# Fitting an antibody Fv to SecB

The starting design is an antibody Fv modelled against SecB, a protein-export chaperone from Burkholderiales.

Target: MSDDLTPVFQIQRVYLKDLSLEQPNSPAILTSQEQPSVDIQLGVGMEQVADGVVEVTVTATVTTKLQDKTVFLVEAKQAGIFEIRNLPEDQMGAVVGIACPQIVYPYLRGNVADVIQRAGFPPVHLAEINFQAMYEQQQAAAQ

Starting design: VH: EVKLVESGPELKKPGETVKISCKASGFTFTDYTINWVKQAPGKGLKWMGWIMAIVGAPTYADDFKGRFAFSLETSASTAYLQINNLKNEDTATYFCARSEIVDFAMEYWGQGTTLTVSS VL: DIVMTQAPATLSVTPGDRVSLSCRASQSGKHFFYWYQQKSHESPRLLLKYAKQLVSGIPSRFSGSGSGSDFTLTINSVEPEDVGMYYCQNSSFLSTTFGGGTKLEIK

The two are predicted to dock like this:
């Protein structure tokens, strides 16, 4: 049996790549009893680090506002470094676009909730993401 | 010894819910993926999807995106298949099978759970 | 989705015969390909990985060949214990498709 035929998938590292918190209108805005609106933006990125090694990053941007004034802004980037070898060409996209973000995302959810609590607010728990559906939609659009 | 032991036979009526278990032993549960495979009486094998044990992230085949849910109890090394709003066509044997995340070979199989759905 | 077509649907043989089972994928894929045996009232058993690689513990009378979209399982000298269903599998991360199966029976 040749080792060149055996698929490899290894999690090399999962780490918090970037984290920022801003509260630009504190303390005055904290006296309001109105419920702020919450906007959450998510992004997935990939960077080849070396032959057979990729970094997949999931980014969350959480913005809360009261009447166009920002209460807090959190941006977090959670990254994973993966060794992936000996996969058929058409499978690499799915592993990087689905499996890797799925593995990284729970760490991002934890870090976002934690930093919001440290900011003095109830935690915002990021929703579950169907990365398979996102990937399949992207593949359909590219055709 | 790698083993997958499924829960016992189920007899259900249309509209009910069933939850089938697959208890793993003899390996590090979180290193692997658990597949679910359906076999209707007298029919072939039909892959339903899989769930990565490390994070509990399911992938479903197109025909099983809906009434079917995969879940885990990691502390018990157990995978679950739940089928909601049962239909007569769900009558089948359901297998769990272990594979690696990127090697989809199902080398170890549970014994199968027979589900009968009839009114 | 990829359709896997197995032929023949049923194969009736005499012990000692050399037999070949065919599996054709509807698309020439860069996917992994596997063969399984299922005896009556049993769970499937993996025979071959990557179309050609014999799994540990499987008798050497089993072999696989093919690439692209056309694959063959060969049993060099059929034994009575080989009776059962044989399934091919084409697999990727998002999708696994089994063929419809070939029933192997003794005359």
């Amino acid at each position: 049996m040749s080792d060149d035929l055996t698929p490899v998938f290894q999690i090399q590292r999962v780490y918090l790549k970037d984290l920022s918190l801003e509260q630009p209108n504190s303390p005055a805005i904290l006296t309001s009893q109105e419920q702020p609106s919450v906007d959450i933006q998510l992004g997935v990125g990939m960077e080849q680090v070396a032959d057979g090694v990729v970094e997949v990053t999931v980014t969350a941007t959480v913005t809360t506002k009261l009447q166009d004034k920002t209460v807090f802004l959190v941006e977090a980037k959670q990254a994973g470094i993966f060794e992936i070898r000996n996969l058929p060409e058409d499978q690499m996209g799915a592993v990087v676009g689905i499996a890797c973000p799925q593995i990284v995302y729970p760490y991002l959810r934890g870090n976002v909730a934690d930093v919001i609590q440290r900011a003095g607010f109830p935690p915002v728990h990021l929703a579950e993401i169907n990365f398979q559906a996102m990937y399949e939609q992207q593949q359909a659009a590219a055709q | 010894e790698v083993k997958l032991v499924e829960s016992g036979p189920e007899l259900k009526k249309p509209g009910e819910t069933v939850k089938i278990s697959c208890k793993a032993s003899g390996f590090t549960f979180t290193d692997y993926t658990i597949n679910w495979v359906k076999q209707a009486p007298g029919k072939g094998l039909k892959w339903m999807g899989w769930i990565m044990a490390i994070v509990g992230a399911p992938t479903y085949a197109d025909d099983f995106k809906g009434r079917f849910a995969f879940s885990l109890e990691t502390s018990a090394s157990t995978a679950y298949l739940q089928i909601n709003n049962l239909k007569n066509e769900d009558t089948a044997t359901y297998f769990c099978a272990r594979s690696e995340i990127v090697d989809f070979a199902m080398e170890y199989w549970g014994q199968g759970t027979t589900l009968t759905v009839s009114s | 989705d990829i359709v896997m077509t197995q032929a023949p649907a049923t194969l009736s043989v005499t012990p000692g015969d050399r037999v070949s089972l065919s599996c054709r994928a509807s698309q020439s894929g860069k996917h992994f390909f596997y063969w399984y045996q299922q005896k009556s009232h049993e769970s499937p058993r993996l025979l071959l990985k990557y179309a050609k690689q014999l799994v540990s513990g499987i008798p050497s009378r089993f072999s696989g060949s093919g690439s692209g979209s056309d694959f063959t399982l060969t049993i060099n000298s059929v034994e009575p214990e080989d009776v059962g269903m044989y399934y091919c599998q084409n697999s990727s991360f998002l999708s696994t498709t089994f063929g419809g199966g070939t029933k192997l029976e003794i005359k």

Numbering is sequential along each chain. Binder residues are marked VH or VL, and all others belong to SecB. Structures and outcomes are computed predictions, untested by experiment.

CDR-H3 lies against target P7 and F9, with VH V102 also reaching L87 and V95. CDR-L3 and CDR-H2 cover the helical surface from A94 to I103, while CDR-L1 sits by P88 and D90. Each trial is compared with the reference, the best design so far.

## 1. VL F93I

VL F93I is predicted to weaken binding greatly. The original ring rests against target A94, V95, I98 and A99, and without it the complex cannot be placed confidently. Isoleucine is also hydrophobic, but probably too small to cover this patch.

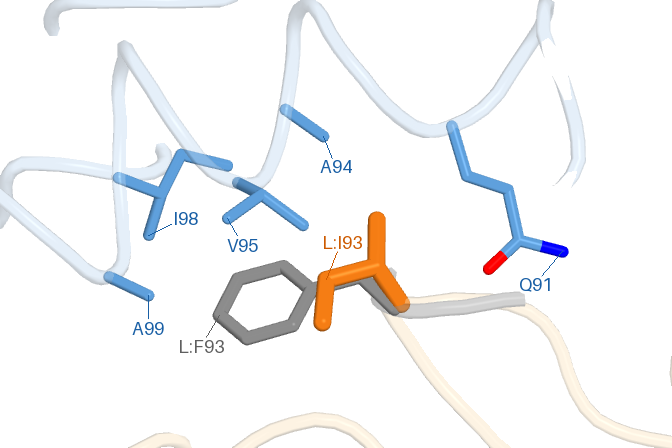
VL F93I beside target A94, V95, I98 and A99, with the old side chain gray, the new one orange and target residues blue. Each close-up shows one of several predicted models, with close polar atoms joined by dashes; some don't hold up in repeat predictions, and the text doesn't count them.

## 2. VH I54P/V102I

With VH I54P/V102I, predicted binding is far weaker. In the reference, VH I54 only grazes target I11, while VH V102 nestles among P7, F9, L87 and V95. No reliable pose emerges. Proline may distort CDR-H2, or isoleucine may crowd valine's site.

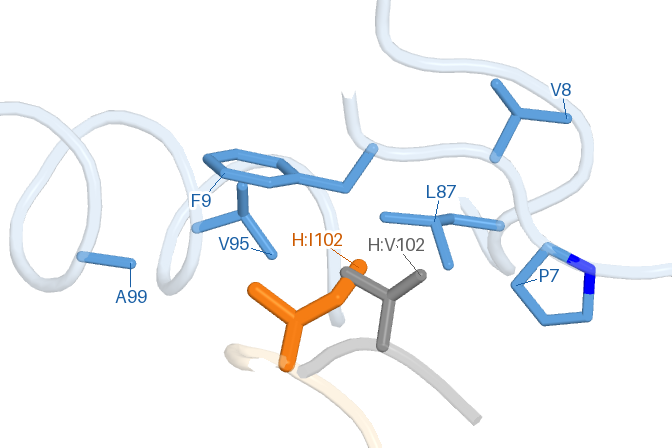
VH V102I among target P7, F9, L87 and V95.

## 3. VH V55I/VL Y50H

VH V55I/VL Y50H is expected to reduce affinity. VH V55 originally meets target I103, and VL Y50 lies against P7. A smaller, more polar ring may suit that proline less well, but the new pose is uncertain and either edit could be responsible.

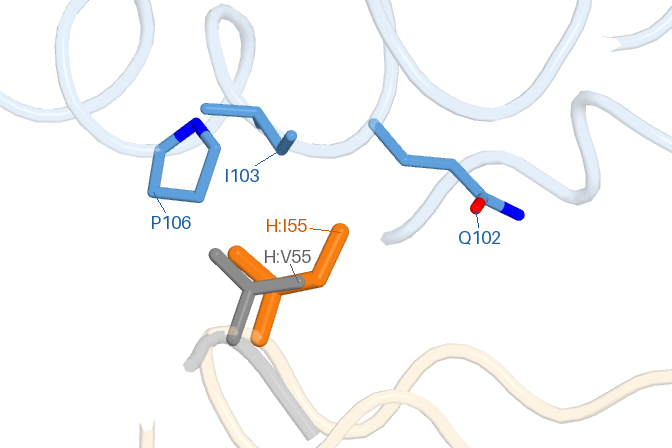
VH V55I near target Q102, I103 and P106.

## 4. VH T59I

VH T59I is predicted to strengthen binding. This CDR-H2 threonine scarcely reaches target Q132, whereas isoleucine settles against it, plausibly covering the glutamine's nonpolar stem. VH V102 also gains contact with V8. The edit enters the reference.

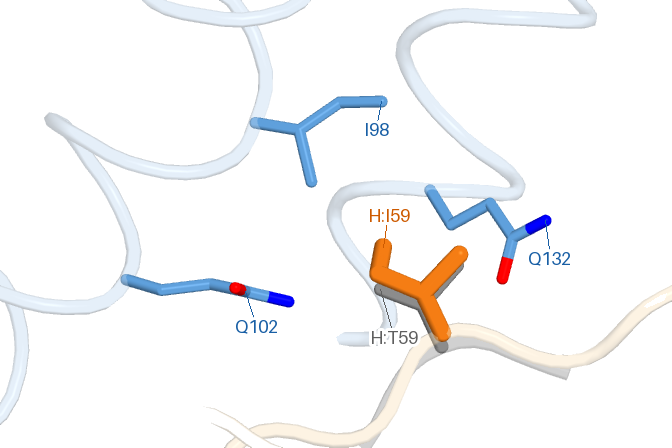
VH T59I near target I98, Q102 and Q132.

## 5. VL H31S

VL H31S leaves predicted binding about the same. In the current reference, the histidine only brushes target P88, and serine brushes P88 and Q91, so there seems little to lose. VH M52 gains contact with I103, but the reference stands.

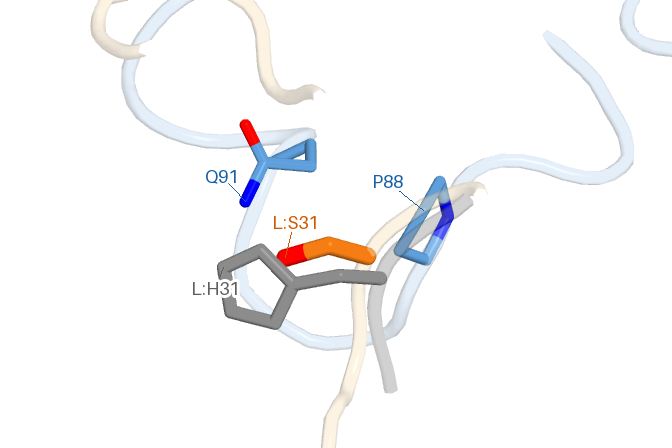
VL H31S beside target P88 and Q91.

## 6. VH I101M/VL F32V

The VH I101M/VL F32V variant is predicted to bind much worse and has no dependable pose. In the reference, VH I101 contacts target F9, and VL F32 spans P7 and P88. Aromatic rings pair well with prolines, so valine may leave a gap, although the flexible methionine could also contribute.

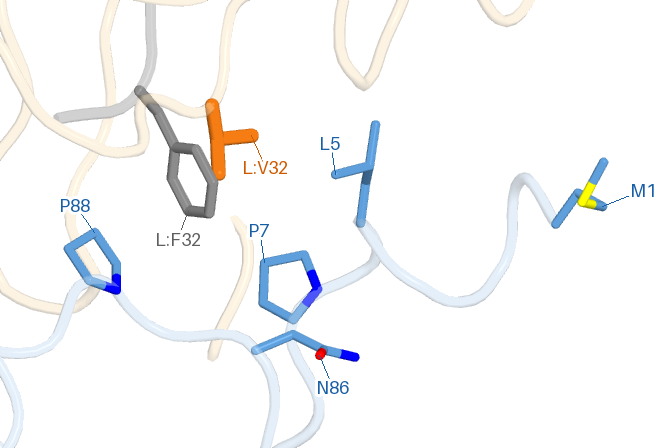
VL F32V near target P7, N86 and P88.

## 7. VL L94F

VL L94F is expected to reduce affinity sharply. Leucine fits between target A94, I98, Q132 and Y135, touching two helices. The variant cannot be positioned with confidence, which suggests that a broad, rigid ring does not fit there.

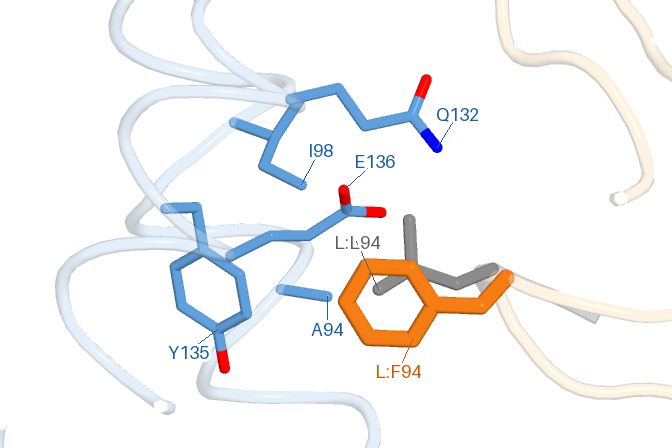
VL L94F among target A94, I98, Q132 and Y135.

## 8. VL K30I/F32K

For VL K30I/F32K, predicted binding is much weaker, and the pose is unresolved. In the reference, VL K30 contacts target E89, including through a backbone hydrogen bond, and VL F32 covers P7 and P88. The pair removes a positive charge near an acidic loop and puts one beside the prolines. Either could be costly.

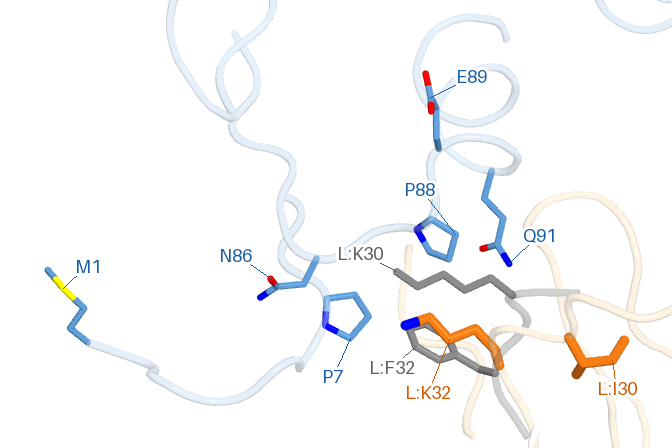
VL K30I/F32K near target P7, P88 and E89.

## 9. VH A53T/VL S92G

VH A53T/VL S92G is expected to enhance affinity. VH position 53 has no consistent target contact before or after, and VL position 92 merely skims Q91 in both. The contacts do not explain the gain, though a change in loop shape might. Both edits are carried forward.

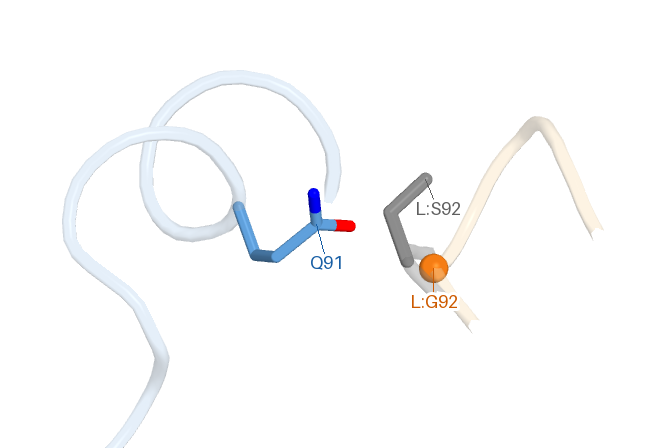
VL S92G beside target Q91.

## 10. VH F104Y/VL F93I

VH F104Y/VL F93I is predicted to weaken binding. Either ring at VH position 104 makes only slight contact with target Q91. VL I93 keeps the backbone hydrogen bond to Q91 and still meets A94 and V95, but loses I98 and A99, while VH I59 picks up I98. That shorter reach fits trial 1, although the tyrosine's share is unknown.

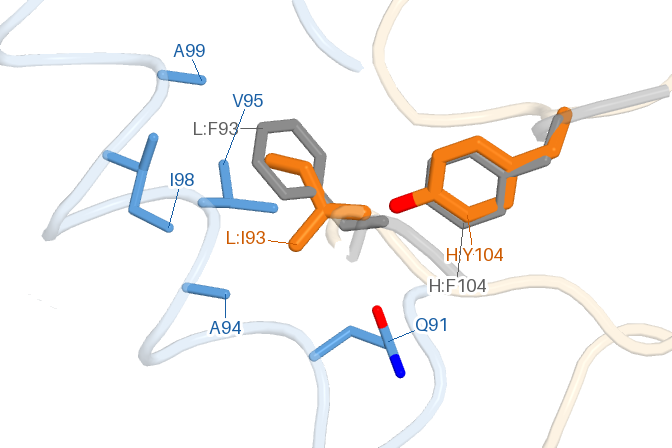
VH F104Y/VL F93I near target Q91, A94, V95, I98 and A99.

## 11. VH V102Y

With VH V102Y, the Fv is predicted to bind far worse. Valine contacts target P7, V8, F9, L87 and V95. Tyrosine keeps only the first three, and VH D103 loses P7. The ring seems too large to sit where valine does.

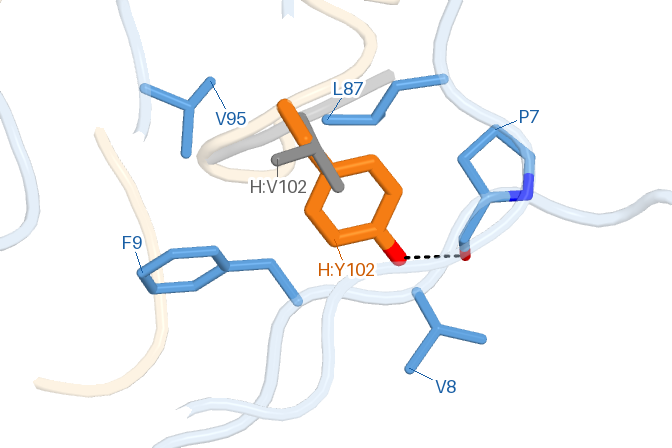
VH V102Y among target P7, V8, F9, L87 and V95.

## 12. VL H31F/T96S

Predicted binding is stronger with VL H31F/T96S. In this reference, VL H31 hydrogen-bonds to target Q91, and phenylalanine trades that bond for packing against the same residue. VL K30 gains a salt bridge with D90 and a backbone hydrogen bond to Q91, suggesting a better-seated CDR-L1. VL position 96 makes no steady contact either way, but an indirect role remains possible. Both edits join the reference.

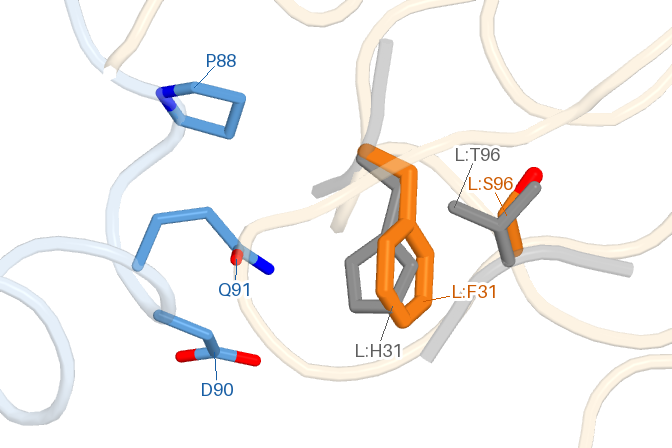
VL H31F/T96S with target P88, D90 and Q91.

## 13. VH V102W

VH V102W is predicted to weaken binding severely. Like tyrosine, tryptophan keeps target P7, V8 and F9 but gives up L87 and V95. It reaches T6 and VL F32 picks up L87, while VL K30 loses its salt bridge with D90. Excess bulk apparently disturbs the fit beyond CDR-H3.

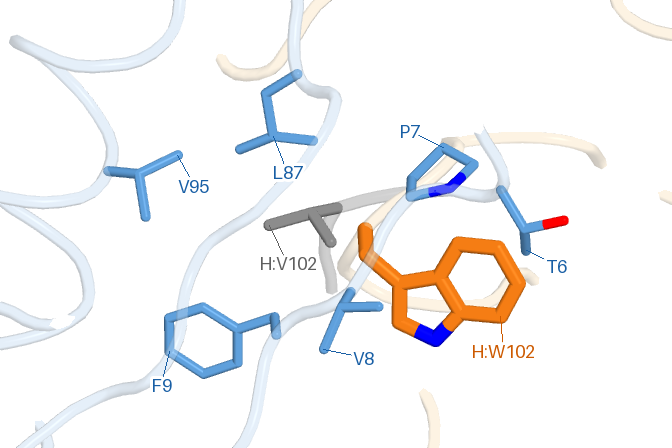
VH V102W near target T6, P7, F9, L87 and V95.

## 14. VL G92E

VL G92E is expected to reduce affinity. Glutamate lies against target Q91, which glycine hardly reaches, so added contact is no guarantee of improvement. The negative charge may be unwelcome near D90, or CDR-L3 may benefit from glycine's backbone freedom.

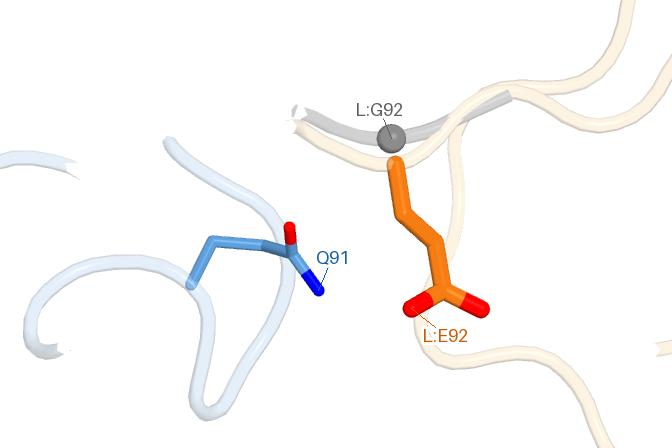
VL G92E beside target Q91.

## 15. VH P58H/VL L94N

VH P58H/VL L94N is predicted to bind much worse. VH P58 only grazes target Q132, and the histidine makes a backbone hydrogen bond to Q102. Asparagine reduces VL L94's close packing with A94, I98, Q132 and Y135 to faint contacts with all but Q132.

Elsewhere, VH V55 gains I103 and VH I59 gains I98, but VH M52 and V55 lose Q102, and VH V102 loses V95. A polar residue on a greasy patch is a plausible cause, though removing proline could also reshape CDR-H2.

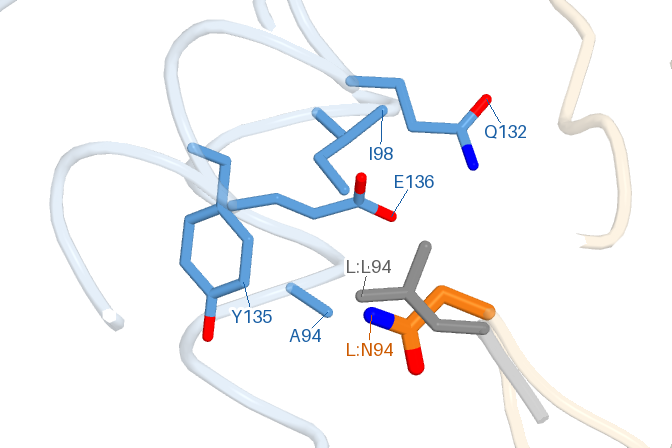
VL L94N among target A94, I98, Q132 and Y135.

## The final design

The best design comes from trial 12 and carries VH A53T/T59I and VL H31F/S92G/T96S. Its interface is confidently modelled, and it is predicted to bind far better than the start.

Final design: VH: EVKLVESGPELKKPGETVKISCKASGFTFTDYTINWVKQAPGKGLKWMGWIMTIVGAPIYADDFKGRFAFSLETSASTAYLQINNLKNEDTATYFCARSEIVDFAMEYWGQGTTLTVSS VL: DIVMTQAPATLSVTPGDRVSLSCRASQSGKFFFYWYQQKSHESPRLLLKYAKQLVSGIPSRFSGSGSGSDFTLTINSVEPEDVGMYYCQNSGFLSSTFGGGTKLEIK

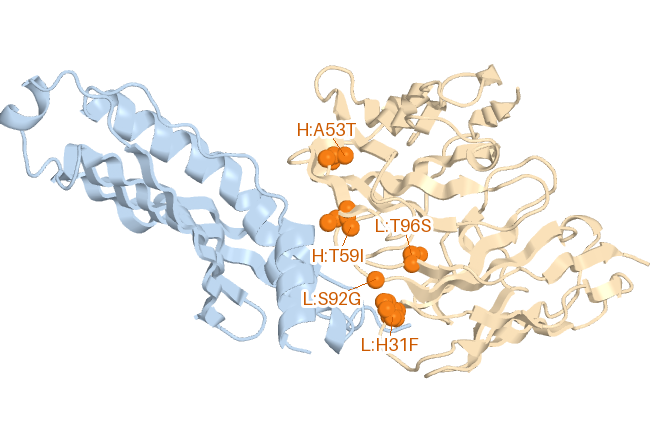
The final complex, with SecB pale blue, the Fv pale orange and side chains that differ from the start as orange spheres.

## What SecB wants from a binder

The predictions favor closely sized hydrophobic side chains at the center: a small valine at VH 102 between target F9, L87 and V95, an aromatic ring at VL 93 across A94 to A99, and leucine at VL 94 between I98 and Y135. Isoleucine at VH 59 is preferred to threonine against Q132. VL F32 and Y50 against P7, and VH I101 against F9, also look worth keeping, though they are changed only in paired edits.

At the rim, the best model pairs VL K30 with target D90 and framework VH K65 with E136, and sets VL F31 against Q91. Glycine at VL 92 accompanies a predicted gain, though its own share is unknown.

The predictions argue against large rings at VH 102, phenylalanine at VL 94, isoleucine at VL 93 and glutamate at VL 92. Less certainly, they disfavor polar or charged replacements at VL 94 and VL 32.